The target is a putative glycosyl transferase from Streptococcus, possibly a single domain of it.

Target sequence: MEIQISVVIPVYNAENTINNCIESALKQDLESFEVILVNDGSNDSTSRILEQYSDNPQVKIFHQVNMGVSAARNLGLSHASGEYVFFLDSDDILDDGMLSKMYQFVKNNKVDLLSCWHKEPATTQYGGNENKSTSFIARTREEIGAHFVDIFPRSACAKLFFRKIIEENNITFSTEMSLGEDMSFVYQYLMVSKSIGVIDGVYYNIQNVNPQSLSKRYVQNIENSLMIQNQLWNQLLEVYPKIEENYYKQHMDFRFYLANLYVNNLFKFDSPYSSKEKLDQIAQQLKKYRLFLDEKVSKEKMPKNINEMIVFYLLKLKIPVLIYSFYSFKEWWKRRKIKNEG

Starting minibinder sequence: SLAEQMLEALKEAPDEMKPKVLPAFPFVLIIRKMLKKARRRDDDDYDDDDYFSRLFGGYRDYDPDNLDDLMEILFDLSGDDDDYFDFFFRRR

The predicted pose of the binder on its target:
Amino acid sequence: MEIQISVVIPVYNAENTINNCIESALKQDLESFEVILVNDGSNDSTSRILEQYSDNPQVKIFHQVNMGVSAARNLGLSHASGEYVFFLDSDDILDDGMLSKMYQFVKNNKVDLLSCWHKEPATTQYGGNENKSTSFIARTREEIGAHFVDIFPRSACAKLFFRKIIEENNITFSTEMSLGEDMSFVYQYLMVSKSIGVIDGVYYNIQNVNPQSLSKRYVQNIENSLMIQNQLWNQLLEVYPKIEENYYKQHMDFRFYLANLYVNNLFKFDSPYSSKEKLDQIAQQLKKYRLFLDEKVSKEKMPKNINEMIVFYLLKLKIPVLIYSFYSFKEWWKRRKIKNEG
Amino acid sequence: SLAEQMLEALKEAPDEMKPKVLPAFPFVLIIRKMLKKARRRDDDDYDDDDYFSRLFGGYRDYDPDNLDDLMEILFDLSGDDDDYFDFFFRRR
């Protein structure tokens, strides 16, 4: 029997969550599917927990040295034999019956990419709340662009990907990116997609809201990641101009968002830079990217809120000491607030 | 009072941070003044074309006498966990 879905689960130091994650995948009511576990060099009890599933014919277990989530997903993808691929993070949970409903939907409607909505433990933070979410199909570039945000495009999770599209277009998770590797995968897939859909009534359950998550840590080699993100963004907007129109209703010019991410990163709690090195990096980057930052900003891309206005003009002034002082104070304030609340 | 909150924040700051904290206070006071202005106009006038009113529209429930609220406006602290698209609910 041909495998309908390959569930790919990258795993790193997940001893507290991985069992519940795997059990939610194995409970799925689907005729033929596989669960591919890729252990990314865990040093806790994870490996022992994974081996408890070694006798299950639906489960494939692979081990690699610690090379990151992208390498783990690529290894799992390389062993996937399902018609569709679904990525599941090791600290997340699937709804009962989710995969069978998604598989039926994609077979009945023949969409290239199917997504579902998300839930979080504390609050519902989905784009329409669970009470307002609906199923839809988009089959034109205009429709896909209008619904771009509804598929949660910065995450590879909660989606059925057609494996043939991945293979024929050589789509992989970048191991060179430190930030935005999920988004890179989804953007590459969307650029060759002819249709997308969202199914209602089943949810991808995000369980872990750890404040010490990877998004809070210093990102090594972030400049390369940001340049790749900018390139992919511009390529995506050429295919789906509606995305650009909708994005700039709520956001300023993307260049300043990227510059803000770069500078914020220098001040992360585990940044390796001294105060002088941070100032030198700011000065060096302002000189290197002067023309990129000086390009004219159209009216529709001007700041949309007071923080955006502050960041926009701070970066436009290009005074390294002012930029340093702003972001240094911001980071101190964040930590002061956490300490006082903790 | 706001003045007491700002003084307390300055006292808590390490010596190397004090030169960065103190110059920020005029900007905090400007934000407070603009937030008060935006809150007044929310009830009196339908002015969607006022750029400054729109910049503060999302913060009208914030307390202009609360330093934590003013700093959240200044630094956009509720959005810090996002990579770069406000469309997403959380970071990975």

Each structure and effect reported here comes from a computed model of the interface, not from measurement.

The first variant carries p.Ala9Val in the binder's first helix, where alanine grazes target Trp332, Trp333 and Arg336. With this substitution, predicted affinity climbs, and the variant becomes the best design so far. Valine packs against both tryptophans, suggesting that its branched side chain fills space that alanine leaves open, although the pose also shifts.

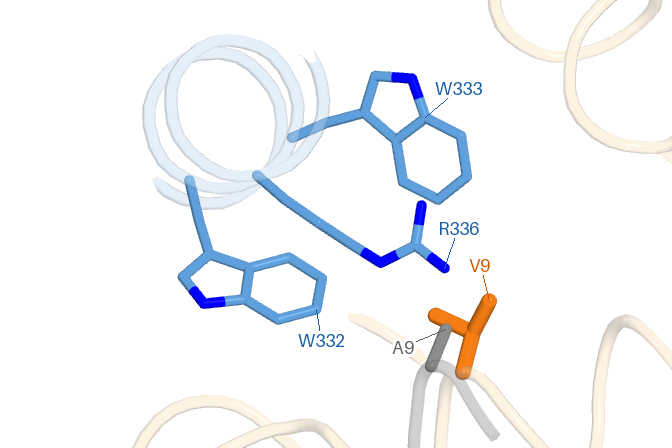
The p.Ala9Val site beside target Trp332, Trp333 and Arg336, with the old side chain gray, the new one orange and target residues blue. Throughout, dashed lines are the polar contacts of just the one model drawn; the text counts only contacts that most of the models share.

In the binder's fourth helix, p.Glu72Asp shortens a side chain that brushes target Lys337. This leaves the modelled hold on the target as it was, and the substitution is not kept. Aspartate forms a salt bridge with Lys337, but another, between binder Asp80 and target Lys334, is lost, perhaps offsetting it.

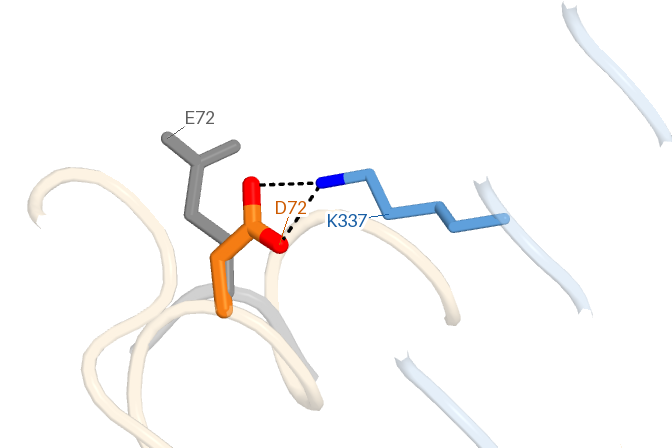
The p.Glu72Asp site with target Lys337.

The binder is next altered by p.Arg91Asp in its C-terminal tail, where arginine rests against target Leu179. Its predicted grip is essentially unchanged, and arginine stays. Aspartate lies near the like-charged target Glu181, a repulsion that a flexible chain end may readily accommodate.

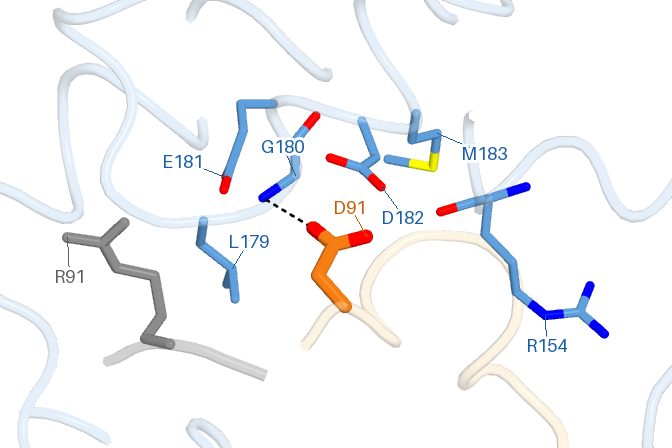
The p.Arg91Asp site near target Leu179 and Glu181, with the old binder laid onto the new pose.

Also in the tail, p.Phe89Val removes a ring that lies against target Leu179 and Gly180. Computed affinity is preserved, and the variant is set aside. The pose shifts and valine only skims target Val149, so the ring's original packing appears dispensable.

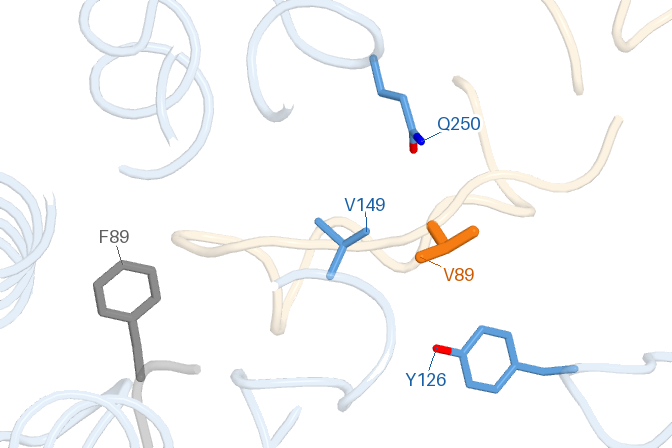
The p.Phe89Val site near target Tyr126, Val149 and Gln250, with the old binder laid onto the new pose.

The next variant combines p.Glu12Tyr, p.Phe75Glu and p.Asp76Tyr. In the binder's first helix, Glu12 forms a salt bridge with target Arg336; in its fourth, Phe75 nestles among target Phe326, Phe329, Lys330 and Trp333, and the adjoining loop residue Asp76 contacts target Asn307. Together the substitutions leave the predicted hold far looser than in the best design so far, and they are discarded. No reliable binding geometry emerges. Placing a charge in a largely aromatic site is a plausible cause, but the lost salt bridge or the added bulk at position 76 could also contribute.

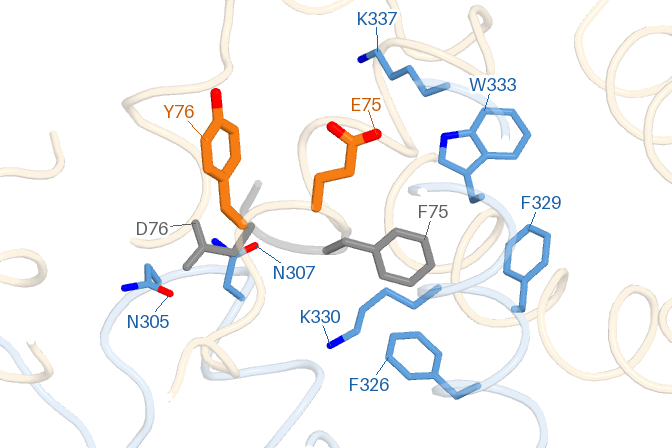
The p.Phe75Glu and p.Asp76Tyr sites with target Asn307, Phe326, Phe329, Lys330 and Trp333.

The tail is altered by p.Arg90Gly, removing a side chain that makes glancing contact with target Asp92, Asp182 and Ile206. The modelled grip stays much the same, and the substitution is not retained. The pose shifts and glycine finds no stable partner, which suggests that the arginine adds little here.

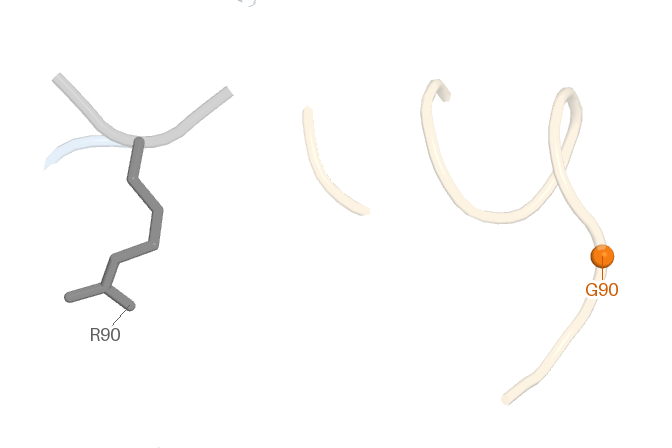
The p.Arg90Gly site, with the old binder laid onto the new pose and no target residue close enough to draw.

Just beyond the binder's fourth helix, p.Leu77Phe replaces a leucine that leans on target Lys334. Predicted affinity holds level, and leucine is kept. In a shifted pose, the phenylalanine makes no lasting target contact, so its extra hydrophobic surface apparently goes unused.

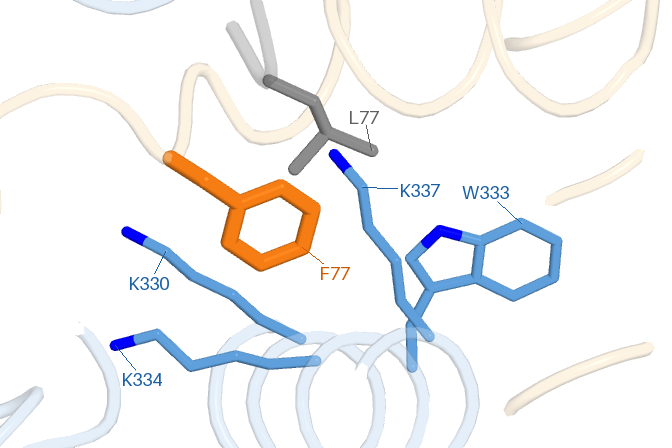
The p.Leu77Phe site with target Lys330, Trp333, Lys334 and Lys337.

In the acidic stretch of the tail, p.Asp82Glu lengthens a residue that lightly touches target Lys216, Asn264 and Lys334. This leaves the computed hold about as it was, and the variant is not pursued. Glutamate merely grazes target Ser215, while binder Tyr51 and Leu55 lose some contacts, evidently at little net cost.

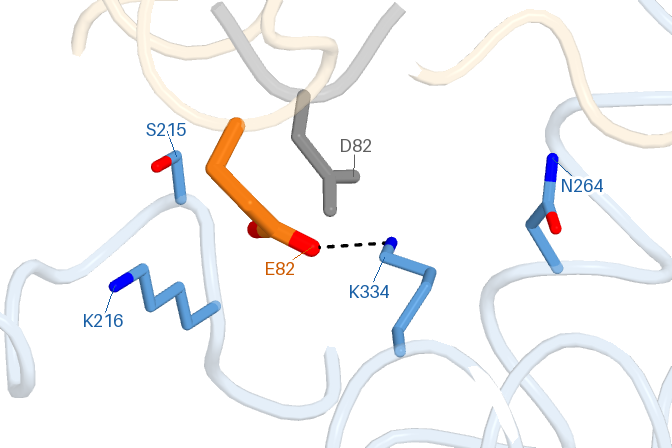
The p.Asp82Glu site with target Ser215, Lys216, Asn264 and Lys334.

The binder is then altered at loop positions by p.Tyr59Trp, p.Asp76Leu and p.Phe89Met. The original residues lie against target Ile306, Asn307, and Leu179 with Gly180, respectively. Its predicted grip is greatly loosened, and none of the substitutions is kept. The complex cannot be modelled with confidence. Position 89 tolerates valine, so suspicion falls more on the larger ring at 59 or the leucine at 76. As with the earlier tyrosine, a bulkier residue at 76 accompanies a steep decline, although neither variant isolates it.

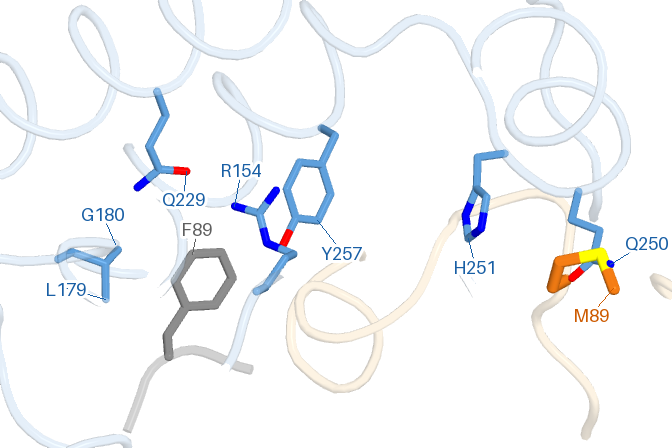
The p.Phe89Met site near target Arg154, Leu179 and Gly180, with the variant laid onto the earlier design's pose.

In the first helix, p.Glu12Asp shortens the binder residue that packs and pairs with target Arg336. Modelled affinity is maintained, and glutamate stays. Aspartate keeps the salt bridge without the packing, suggesting that either acidic side chain suffices.

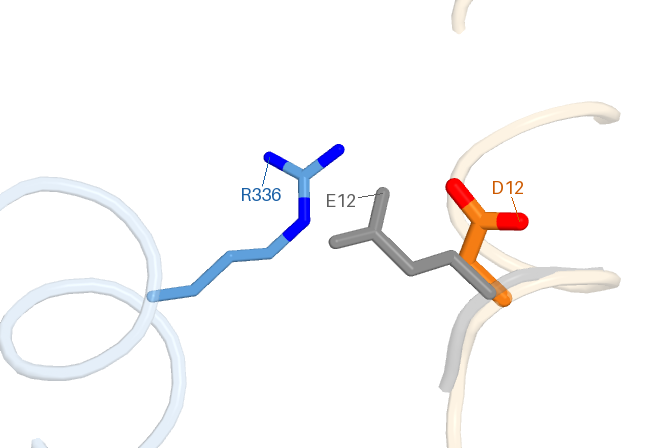
The p.Glu12Asp site with target Arg336.

Another variant joins p.Glu72Ile, p.Asp82Gly and p.Tyr84Asn. In the best design so far, these binder residues only brush the target: Glu72 at Lys337, Asp82 at Lys216, Asn264 and Lys334, and Tyr84 at Tyr257. The combination leaves the predicted hold similar and is not adopted. The pose shifts, isoleucine and asparagine remain marginal contacts, and glycine has no steady partner. There is probably little to lose at such loosely engaged positions.

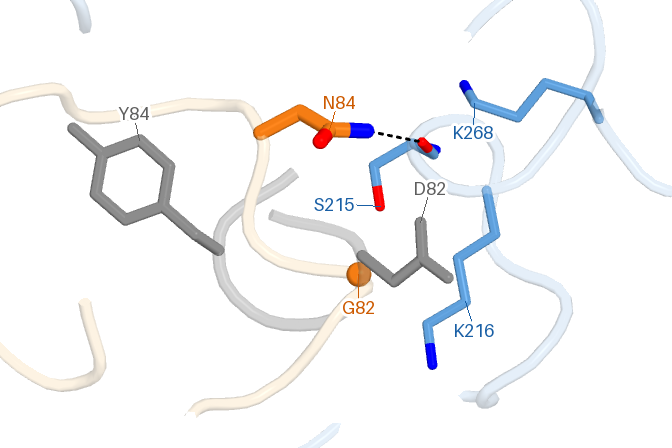
The p.Tyr84Asn and p.Asp82Gly sites near target Ser215, Lys216 and Lys268, with the old binder laid onto the new pose.

The tail is altered by p.Phe87Asp, replacing a ring that skims target Tyr126. The computed grip is little changed, and phenylalanine remains. Aspartate makes no persistent contact, but in the shifted pose binder Phe85 settles against target His118, Phe152 and Ile206, possibly compensating.

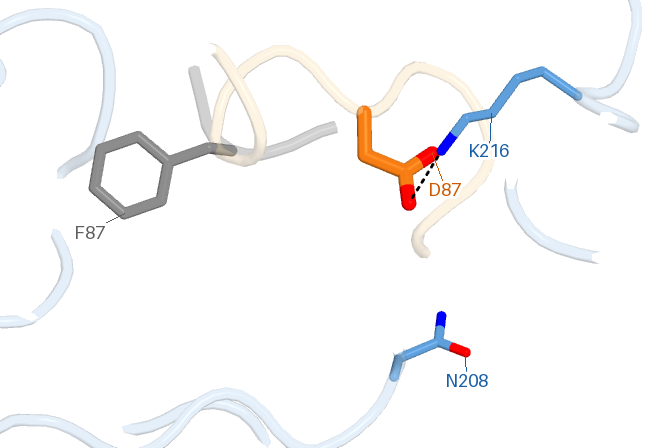
The p.Phe87Asp site near target Asn208 and Lys216, with the old binder laid onto the new pose.

At the same position, p.Phe87Ser exchanges the ring beside target Tyr126 for a small, neutral side chain. Predicted affinity is preserved, and the variant is passed over. Serine has no stable partner, the pose shifts, and binder Phe85 now meets target Arg154. The tail seems able to adopt several comparable arrangements.

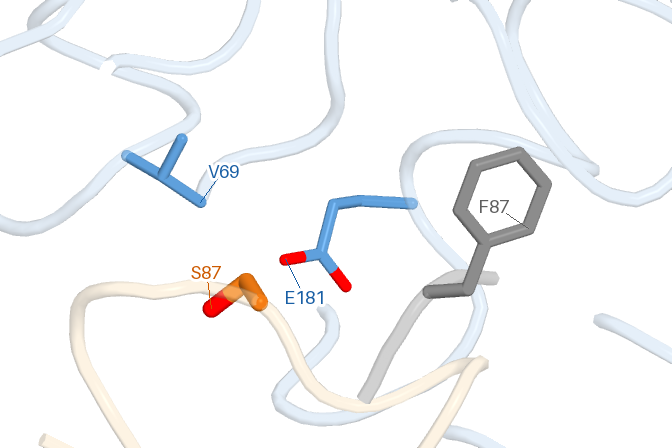
The p.Phe87Ser site near target Val69 and Glu181, with the old binder laid onto the new pose.

The next variant brings together p.Lys20Asn, p.Tyr51Arg and p.Asp76Gly. In the binder's second helix, Lys20 packs along target Tyr324, Ser325 and Ser328, hydrogen bonding to Tyr324 and Ser328. In its third, Tyr51 lies on target Met302 and bonds to the backbone of Pro303, while binder Asp76 contacts target Asn307. The substitutions leave the modelled hold tighter, and this becomes the best design so far.

Asn20 packs against Tyr324 and Ser325 and hydrogen bonds to both serines, Arg51 has no steady target contact, and Gly76 only grazes Asn307. As the pose shifts, binder Ile73 replaces Leu74 in bonding through its backbone to Asn307, binder Asp83 pairs with target Lys330, and binder Tyr84 bonds to target Asn305. A short amide may suit the serine hydroxyls, and glycine may let the tail resettle, but no substitution can be credited individually.

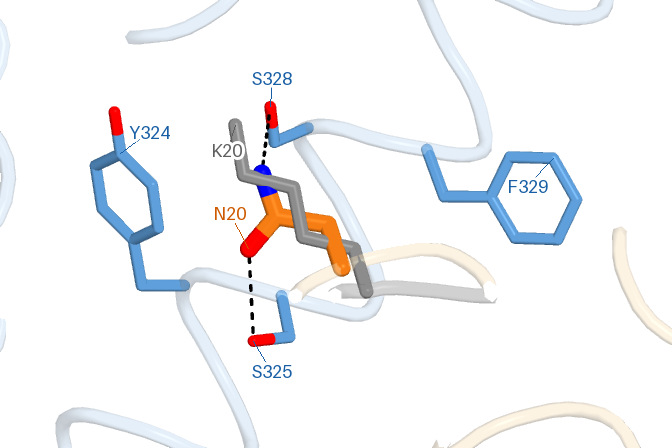
The p.Lys20Asn site with target Tyr324, Ser325, Ser328 and Phe329.

This design is altered by p.Glu72Asp, p.Arg90Gly and p.Arg91Asp together. Binder Glu72 and Arg90 now form salt bridges with target Lys337 and Glu120, respectively, while Arg91 has no consistent partner. The predicted grip stays about level, and the substitutions are dropped. Asp72 preserves its bridge, Gly90 loses contact, and Asp91 touches target Ser213. A new bridge from binder Asp68 to target Arg336 may balance the loss.

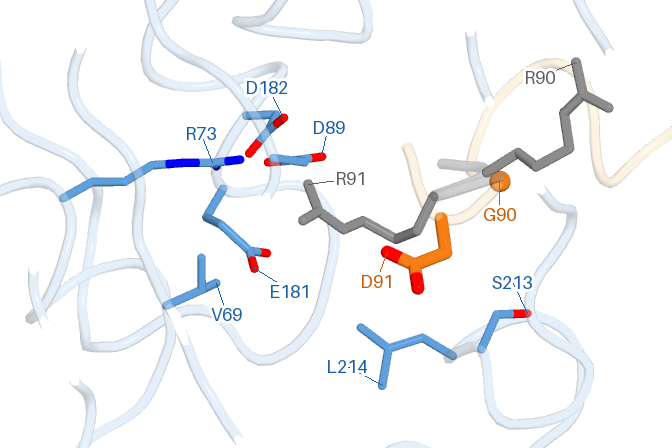
The p.Arg91Asp and p.Arg90Gly sites near target Glu181, Asp182 and Ser213.

A further variant carries p.Val9Tyr, p.Met34Phe and p.Leu74Ile. Binder Val9 packs against target Trp332 and Trp333, Met34 brushes target Ile306 and Met309, and Leu74 rests on target Ile310 and Phe326. With these substitutions, computed affinity is largely unchanged, so they are not kept. Tyrosine extends the packing to target Phe329 and Arg336 and hydrogen bonds to Trp333, whereas Phe34 has no steady contact and Ile74 loses Ile310. Gains and losses may cancel.

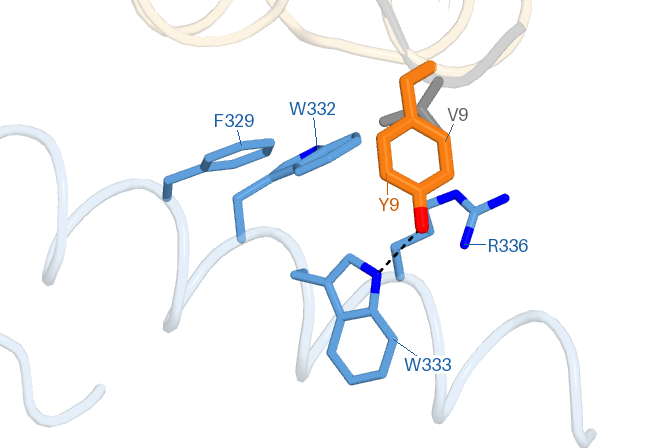
The p.Val9Tyr site with target Phe329, Trp332, Trp333 and Arg336.

The best design overall carries p.Ala9Val, p.Lys20Asn, p.Tyr51Arg and p.Asp76Gly. Its interface is modelled confidently, and it is predicted to bind better than the starting design.

Final sequence: SLAEQMLEVLKEAPDEMKPNVLPAFPFVLIIRKMLKKARRRDDDDYDDDDRFSRLFGGYRDYDPDNLDDLMEILFGLSGDDDDYFDFFFRRR

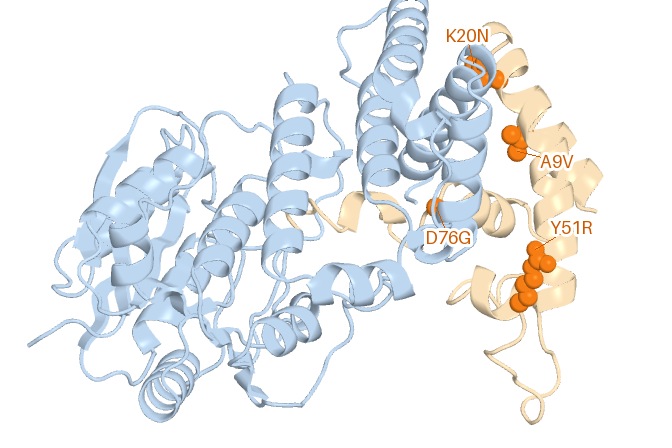
The final complex, with the target pale blue, the binder pale orange and side chains that differ from the start shown as orange spheres.

The predictions favor hydrophobic coverage of the target's aromatic helical face at Phe326, Phe329, Trp332 and Trp333. Binder Val9, Met17, Val21, Leu67, Met71, Leu74 and Phe75 supply it, with valine preferred over alanine at position 9. Binder Leu55, Phe56, Tyr59 and Ile73 cover target Ile306, reinforced by backbone hydrogen bonds to Ile306 and Asn307. At the edges, the models accept either acidic residue at binder positions 12 and 72, facing target Arg336 and Lys337. They favor asparagine at 20, beside target Ser325 and Ser328, and glycine at 76, although this is shown only jointly with arginine at 51.

The tail makes extensive contacts in the final model, but its partners vary, and no substitution confined to it clearly improves predicted affinity. The changes to avoid, on evidence from combined substitutions only, are chiefly a charge in place of binder Phe75 and a bulky residue at 76, and possibly tyrosine at 12 or tryptophan at 59.